User: Here is the target, an ACT domain-containing protein from Planctomycetota: MNQIQLTEFSIYLQQRPGELAGLLDAAYAAGVEIISISTTEHLDRGCVRLLGYPEEALRHVCESMVDAGVGPVVESPVVAVSVEDRPGIVRDLAVLMADNRVNVRYCYFVPASRVSEKTLCVFRFDEFERAIEIIEQTDWPTDTIDSISESDASPDAGESAA

And here is the starting design, an 88-residue minibinder: QIILRYKSKNSSLTLSELERIADRLFEILIDAFITDGFNAKKVEKIIEEFLSKYNGEFEVEFDDDGSIYLYVFINGKRYSAGRLRLPQ

Here is the predicted structure of the unmutated complex.
């Protein structure tokens, strides 16, 4: 199982046309690959939550935006866990954390694409260092489609049923 | 640059609780900025009034560029609790 500690950037934009596009254009121009983007509304602002690579380039973009009067910007630690995409993977991770009494403050799913290799589950934890140790020491739930569906297998389920 | 320190001799807060307090402080500062714009004296006052309420050990670095670094301490070890940057 592979996990990486990342910095999540939350930037507060004015609610007007072009603000999000301007941020993303700046990230692209700096060579940042956006791994994850989500937005919410906070007071009269849009809050854009970003993960990007290289992280330092994204930090510099955010700093330049703040220098230009855009923001505020918050940096928060998160863990990205590389997993195989399957039904129930996020549920299984949530159960693991609950069994170990670690609170998941929030999480989100970043699916793989044909240009990226693996699905990521991104978490913001309480007790961040302890949560990482639990993740490292535990067998992650994997894609067990055959295991989950074996009770439903048809009498001709084998490949020879063609 | 201003460095603010807060320490309670009876702290029993866990790292998780300290981290949540730090996040709440940033939320309050963001709300104040959105409502009233940048005001360094108000930022300092909010930090002082908010953190003084808690049994914990905190350090806040408030830089001239609007950067606010928050640290929390457990058994003398310093942990970064995040960075907020306010536009000026």
């Amino acid at each position: 199982m592979n996990q990486i500690q990342l910095t999540e950037f939350s930037i507060y934009l004015q609610q007007r046309p072009g603000e999000l596009a301007g941020l993303l254009d700046a990230a692209y121009a700096a060579g940042v690959e956006i791994i994850s983007i989500s937005t919410t509304e906070h007071l009269d602002r849009g809050c854009v939550r970003l993960l990007g690579y290289p992280e330092e380039a994204l930090r510099h973009v955010c700093e330049s935006m703040v220098d230009a009067g855009v923001g505020p910007v918050v940096e928060s630690p998160v863990v990205a866990v590389s997993v195989e995409d399957r039904p129930g993977i996020v549920r299984d991770l949530a159960v693991l954390m609950a069994d170990n009494r670690v609170n998941v403050r929030y999480c989100y799913f970043v699916p793989a694409s044909r240009v990226s290799e693996k699905t990521l589950c991104v978490f913001r934890f309480d007790e961040f260092e302890r949560a990482i140790e639990i993740i490292e020491q535990t067998d992650w739930p994997t894609d067990t489609i055959d295991s989950i569906s074996e009770s439903d297998a048809s009498p001709d389920a084998g490949e020879s049923a063609a | 640059q201003i460095i603010l320190r807060y320490k309670s001799k009876n702290s029993s807060l866990t790292l998780s609780e300290l981290e949540r307090i730090a996040d709440r402080l940033f939320e309050i500062l963001i709300d104040a900025f959105i409502t009233d714009g940048f005001n360094a004296k108000k930022v300092e006052k909010i930090i002082e009034e908010f953190l003084s309420k808690y049994n914990g050990e905190f350090e806040v670095e408030f830089d001239d560029d609007g950067s606010i670094y928050l640290y929390v301490f457990i058994n003398g070890k310093r942990y970064s609790a995040g960075r907020l940057r306010l536009p000026q």

How does it sit?

Reply: All structures and binding effects here are computed predictions, not measurements. The binder uses its first helix and fourth strand. On the helix, Arg20 forms a salt bridge with target Asp126, and Asp23 with target Arg105 and Arg124. Ile30 rests on target Tyr12 and Pro72, Asp31 hydrogen-bonds to His42, and Ile34 lies against Leu43 and Arg45.

On the strand, Arg83 and Arg85 make backbone hydrogen bonds with target Glu75 and Val73, while their side chains reach acidic residues. Just beyond, Leu86 and Pro87 settle around target Pro72. Each variant is compared with the reference, the best design so far.

User: What's the binding verdict on S16Y+D23T+P87F?

Reply: Unfavorable: much weaker predicted binding, with no reliable pose. The binder gives up Ser16's hydrogen bond to target Asp126, Asp23's salt bridges and Pro87's fit against the target loop. Any of these could be responsible.

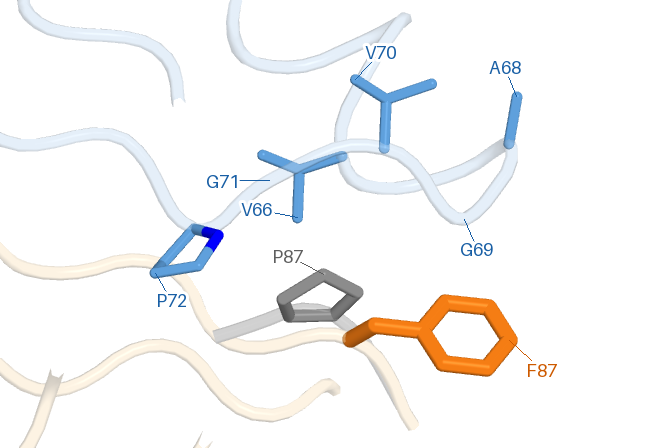
P87F near target Val66, Gly69 and Pro72, with the old side chain gray, the new one orange and target residues blue. Dashes in these pictures mark polar contacts in a single prediction; only those that persist from model to model count as bonds in the text.

User: What's the verdict on S52G+I74Y?

Reply: Favorable: predicted binding improves, and this becomes the reference. Neither position, in the binder's second helix and third strand, touches the target consistently before or after, so contacts don't explain the gain.

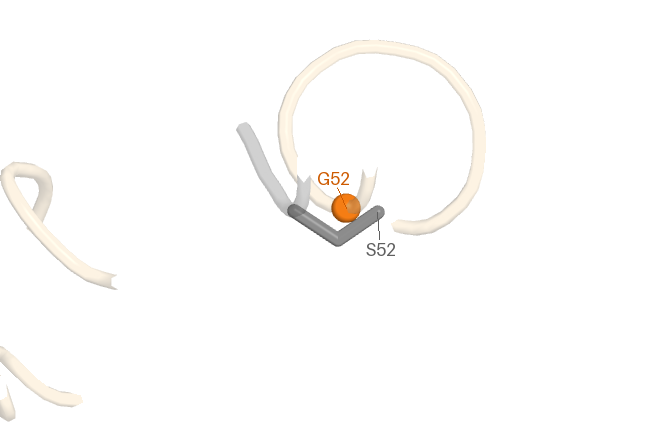
S52G, with no target residue close enough to draw.

User: Is the I30V+F38Y+S80F variant expected to bind the target worse?

Reply: No, better, so all three carry forward. The smaller Val30 still rests on target Tyr12 and Pro72, while positions 38 and 80 make no lasting contact. Binder Arg83 and Arg85 now lie against target Glu63, though Asp65 also nears that like charge. The strand may sit more snugly, but no single substitution can take credit.

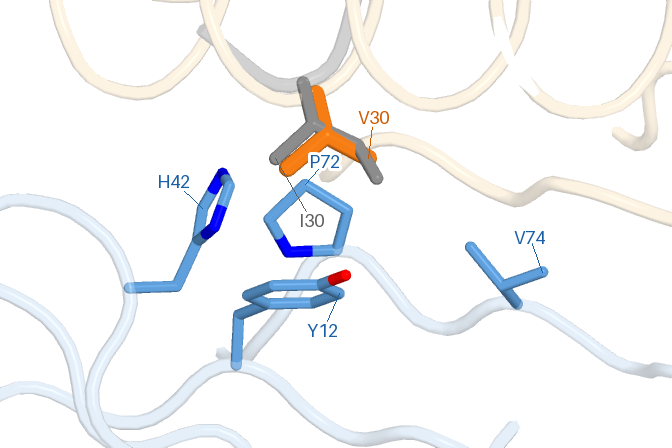
I30V among target Tyr12, His42, Pro72 and Val74.

User: Is the binder predicted to be worse than the reference after R24K+Y79H?

Reply: No, about the same, so the reference stands. Position 24 stays off the interface. His79 replaces tyrosine's packing against target Glu129 with a hydrogen bond, apparently an even trade.

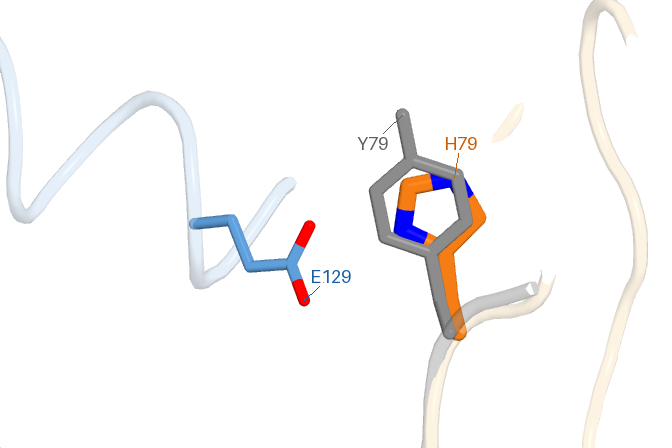
Y79H beside target Glu129.

User: What's the binding verdict on D23Q+V30F+I34Y?

Reply: Unfavorable: predicted binding is far weaker, and the binder finds no dependable placement. Glutamine lacks the charge that pairs Asp23 with the target's arginines. Aromatic rings at 30 and 34 may also crowd the helix against target Tyr12, Pro72 and Leu43.

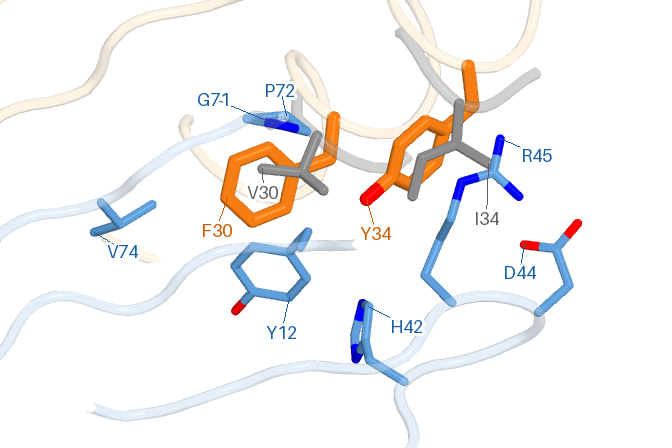
I34Y and V30F near target Tyr12, Arg45 and Pro72.

User: What's the verdict on N10D+S12T+I28K?

Reply: Neutral, with predicted binding essentially unchanged. These two loop positions and one helix position have no regular target partner, before or after, which may be why the new charges are tolerated.

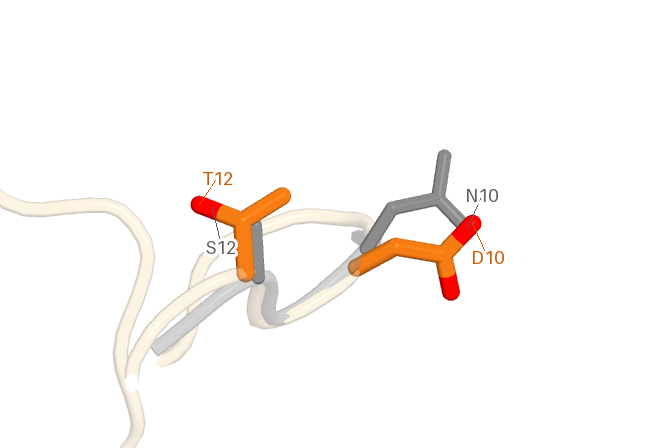
N10D and S12T, with no target residue within drawing range.

User: Is F73I+Y79H+A81V expected to bind worse?

Reply: No, about equally. His79 again hydrogen-bonds to target Glu129, and binder Ile73 stays clear of the target. Val81 grazes more of the target strand than alanine does, and binder Phe26 now packs against Val74, without evident benefit.

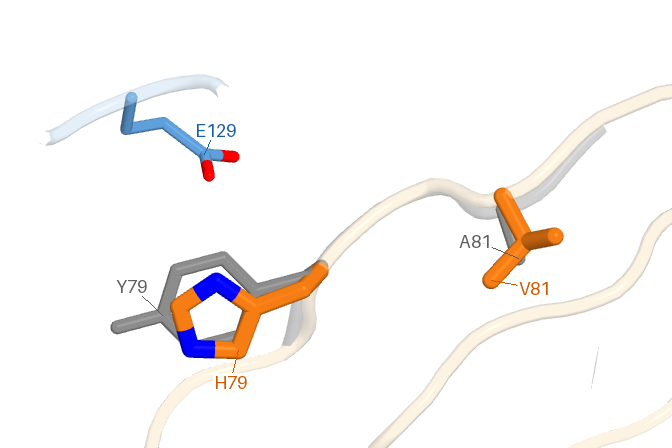
A81V and Y79H, with target Glu129.

User: Does A81T+L84I leave a worse binder than the reference?

Reply: No, it is predicted to bind about the same. Thr81, like alanine, only brushes target Pro77 and Arg124. Ile84 sits more firmly on target Val74 than leucine does, but Arg83 and Arg85 lose some contact with Glu63, perhaps offsetting that.

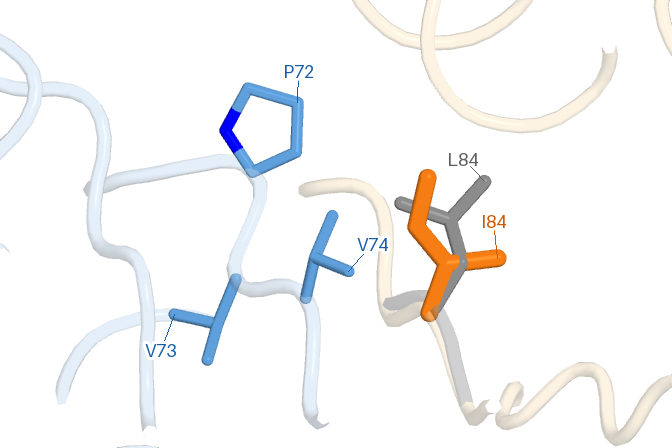
L84I beside target Pro72, Val73 and Val74.

User: What's the binding verdict on F26L+G52S+S67I?

Reply: Unfavorable: much weaker in the prediction. Leu26 loses phenylalanine's light touch on target Val74, and the binder's strand loosens at Glu63. Positions 52 and 67 remain off the interface. Such small contact changes hardly explain the drop. Phe26 may support the binder's fold, or undoing the earlier S52G may matter.

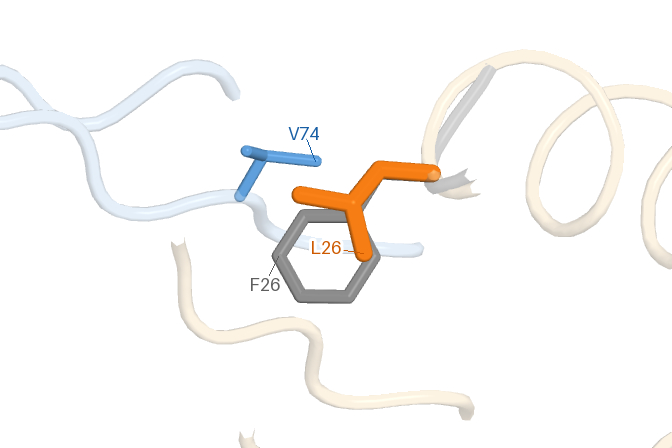
F26L near target Val74.

User: What's the verdict on R83Q+L84K?

Reply: Unfavorable, with far weaker predicted binding and no settled pose. Gln83 cannot form arginine's salt bridges with target Glu63 and Glu75. Lys84 puts a charge beside nonpolar target Pro72 and Val74, where burying it could be costly. The two effects can't be separated.

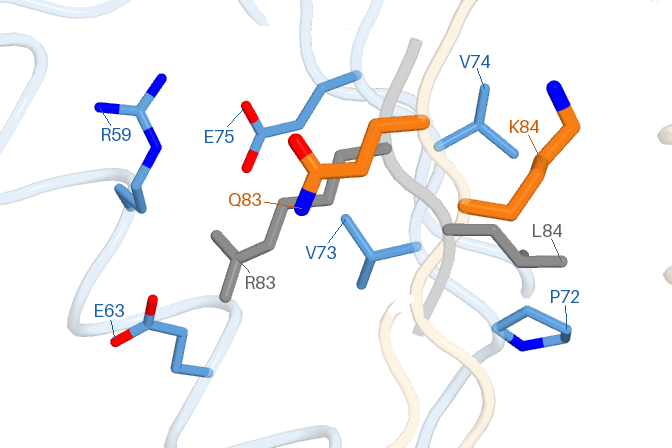
R83Q and L84K facing target Glu63, Pro72, Val74 and Glu75.

User: Is L84M+L86I+P87Q expected to bind worse?

Reply: Yes, worse. Met84 gains packing on target Pro72 and Val74, but Ile86 only skims Pro72. Gln87 loses proline's close fit to Val66 and the loop from Gly69 to Pro72. The loosened tail plausibly outweighs what methionine adds.

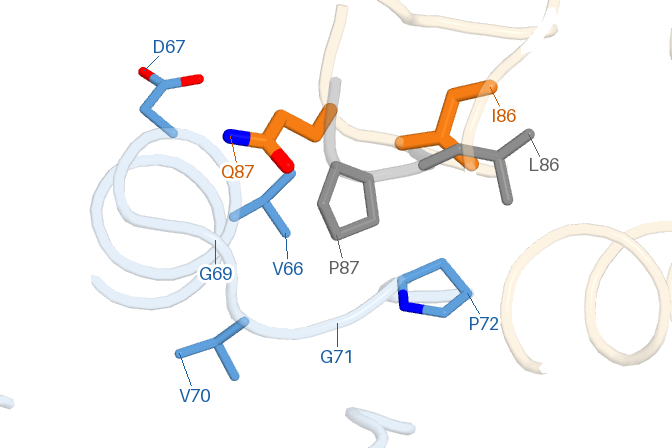
P87Q and L86I near target Val66, Gly69 and Pro72.

User: Is the binder worse than the reference after S11Q+Y79H?

Reply: No, the prediction is about the same. Loop position 11 has no stable contact either way, and His79 once more hydrogen-bonds to target Glu129. Binder Arg83 stops packing against Glu63, at no apparent cost.

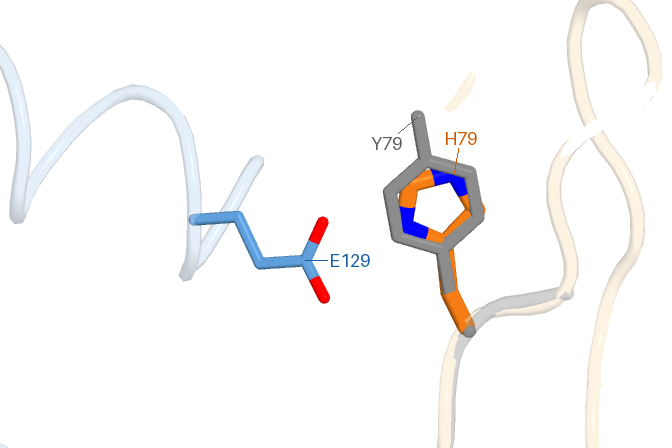
Y79H next to target Glu129.

User: What's the binding verdict on F33R+L86F?

Reply: Unfavorable: predicted binding falls sharply. Both new side chains still touch target Pro72, while the binder's strand loses some contact with Glu63. Arg33 brings charge to a nonpolar patch near target Arg45, and Phe86 adds bulk, so either may suit the site poorly despite reaching it.

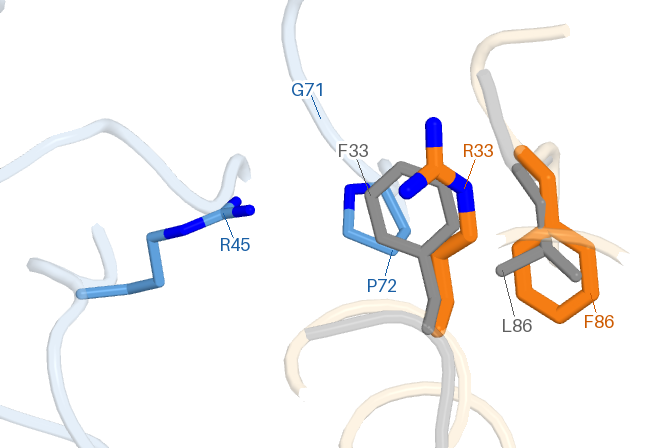
F33R and L86F around target Arg45, Gly71 and Pro72.

User: What's the verdict on F26I+P87R?

Reply: Unfavorable, with much weaker binding expected. Ile26 packs on target Val74, and binder Ile34 and Phe80 gain contacts too. But Arg87 only grazes target Val66 and Asp67, abandoning the loop that proline covers. That loss is a plausible cause, though replacing Phe26 may contribute.

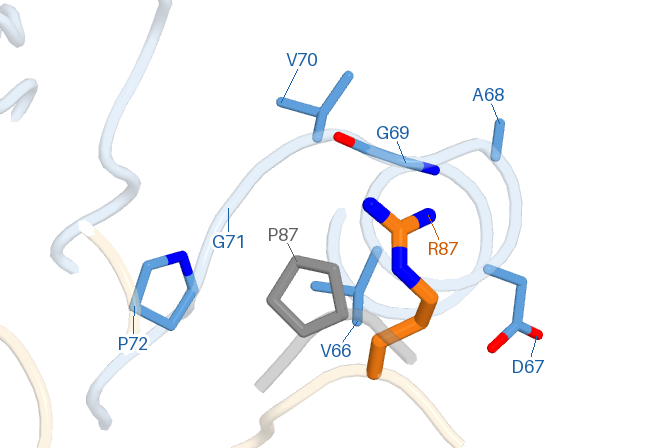
P87R near target Val66, Asp67 and the Gly69 to Pro72 loop.

User: Is L15A+K77R+R83L expected to bind worse?

Reply: No, about equally. Ala15 retains little of leucine's contact with target Glu127, and Arg77 loses lysine's salt bridge to Glu129. Leu83 gives up the bridges to Glu63 and Glu75 but keeps its backbone hydrogen bond and packing with Glu75. Binder Arg85 switches its salt bridge from Asp67 to Glu63, perhaps compensating. So position 83 does not seem to require a charge.

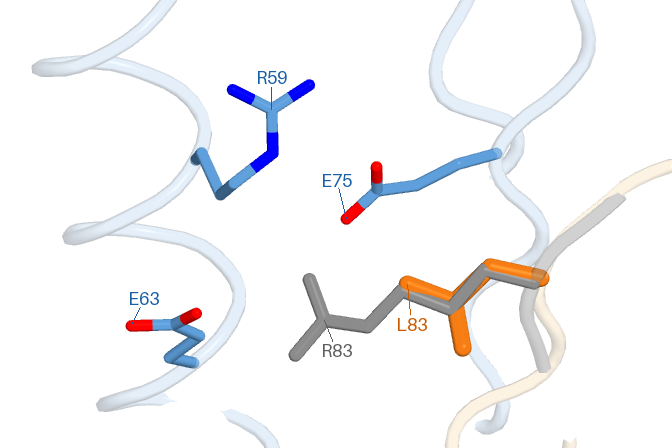
R83L beside target Arg59, Glu63 and Glu75.

User: Does Q1N+Y6F+Y54F make a worse binder than the reference?

Reply: No, predicted binding is about level. All three are conservative substitutions, at binder positions that never settle against the target.

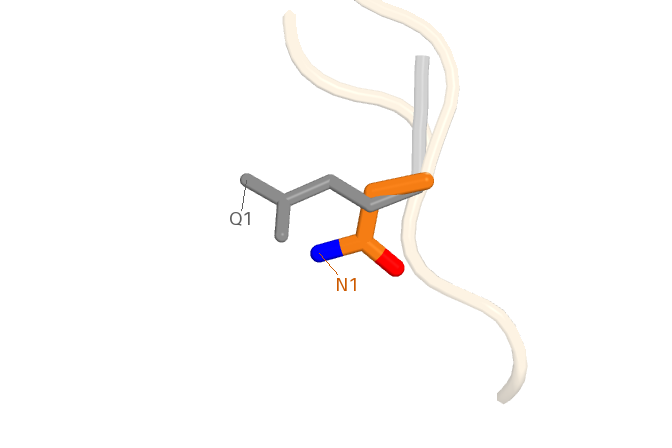
Q1N, with no target residue near enough to show.

User: What's the binding verdict on F33M+Y79F+A81S?

Reply: Indifferent: no real change is predicted. Met33 keeps the packing on target Pro72 and, unlike arginine, stays nonpolar. Phe79 still lies against target Glu129, suggesting that tyrosine's hydroxyl is dispensable. Ser81 remains at the fringe of the interface.

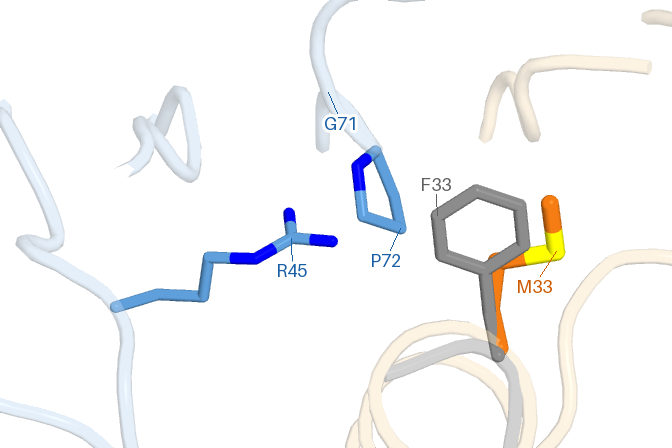
F33M near target Arg45, Gly71 and Pro72.

User: What's the verdict on I34Y+R83N+P87L?

Reply: Unfavorable: far weaker predicted binding, with no trustworthy pose. The substitutions disturb the binder's contacts with target Leu43 and Arg45, the Glu75 strand and the Pro72 loop all at once. Since the Leu83 variant holds up, lost charge alone is an unlikely explanation. Tyr34 or the missing proline may matter more.

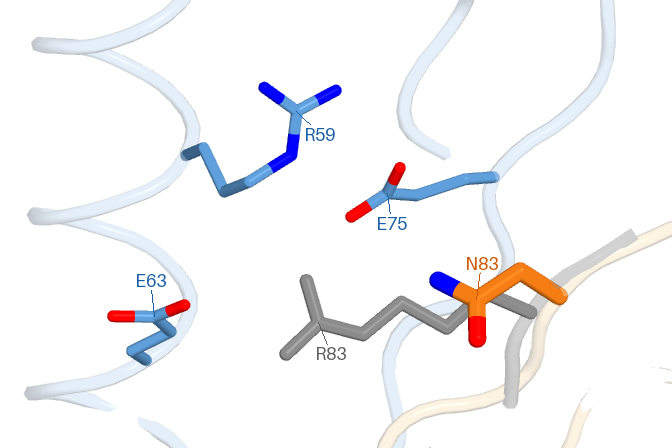
R83N facing target Arg59, Glu63 and Glu75.

User: Which design is best overall?

Reply: The one carrying S52G+I74Y and I30V+F38Y+S80F. It is predicted to bind far better than the start, with a confidently modelled interface, although only Val30 among its new residues steadily touches the target. Its sequence is: QIILRYKSKNSSLTLSELERIADRLFEILVDAFITDGYNAKKVEKIIEEFLGKYNGEFEVEFDDDGSIYLYVFYNGKRYFAGRLRLPQ

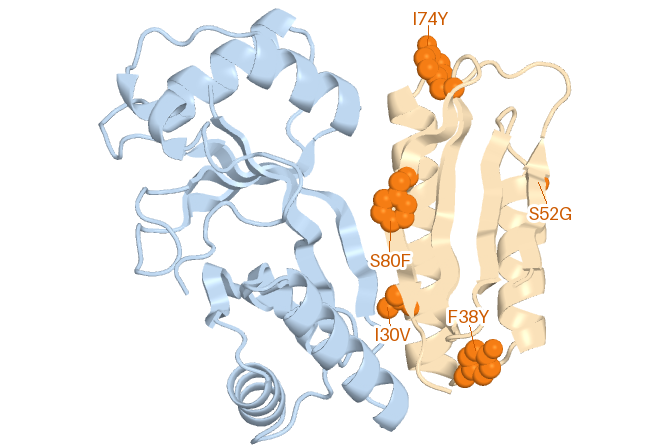
The final complex, with the target pale blue, the binder pale orange and side chains that differ from the start as orange spheres.

User: What does this target want from a binder?

Reply: The predictions favor a close nonpolar fit around target Pro72: a small branched side chain at binder position 30, phenylalanine or methionine at 33, leucine at 86 and proline at 87. Every variant replacing Pro87 fares worse, though always alongside other substitutions. The same caution applies to keeping Phe26, Ile34 on target Leu43, and Asp23 between target Arg105 and Arg124.

They also favor a strand paired with target Val73 and Glu75 through the backbone at 85 and 83. Arg85 and Arg83 meet the acidic side chains there, although leucine is tolerated at 83. Position 84 accepts leucine or isoleucine, 79 any of the rings tried, and 81 several small residues.

What they suggest avoiding is charge at 33 or 84, extra bulk at 30, 34 or 86, and any loss of the acid at 23 or the proline at 87.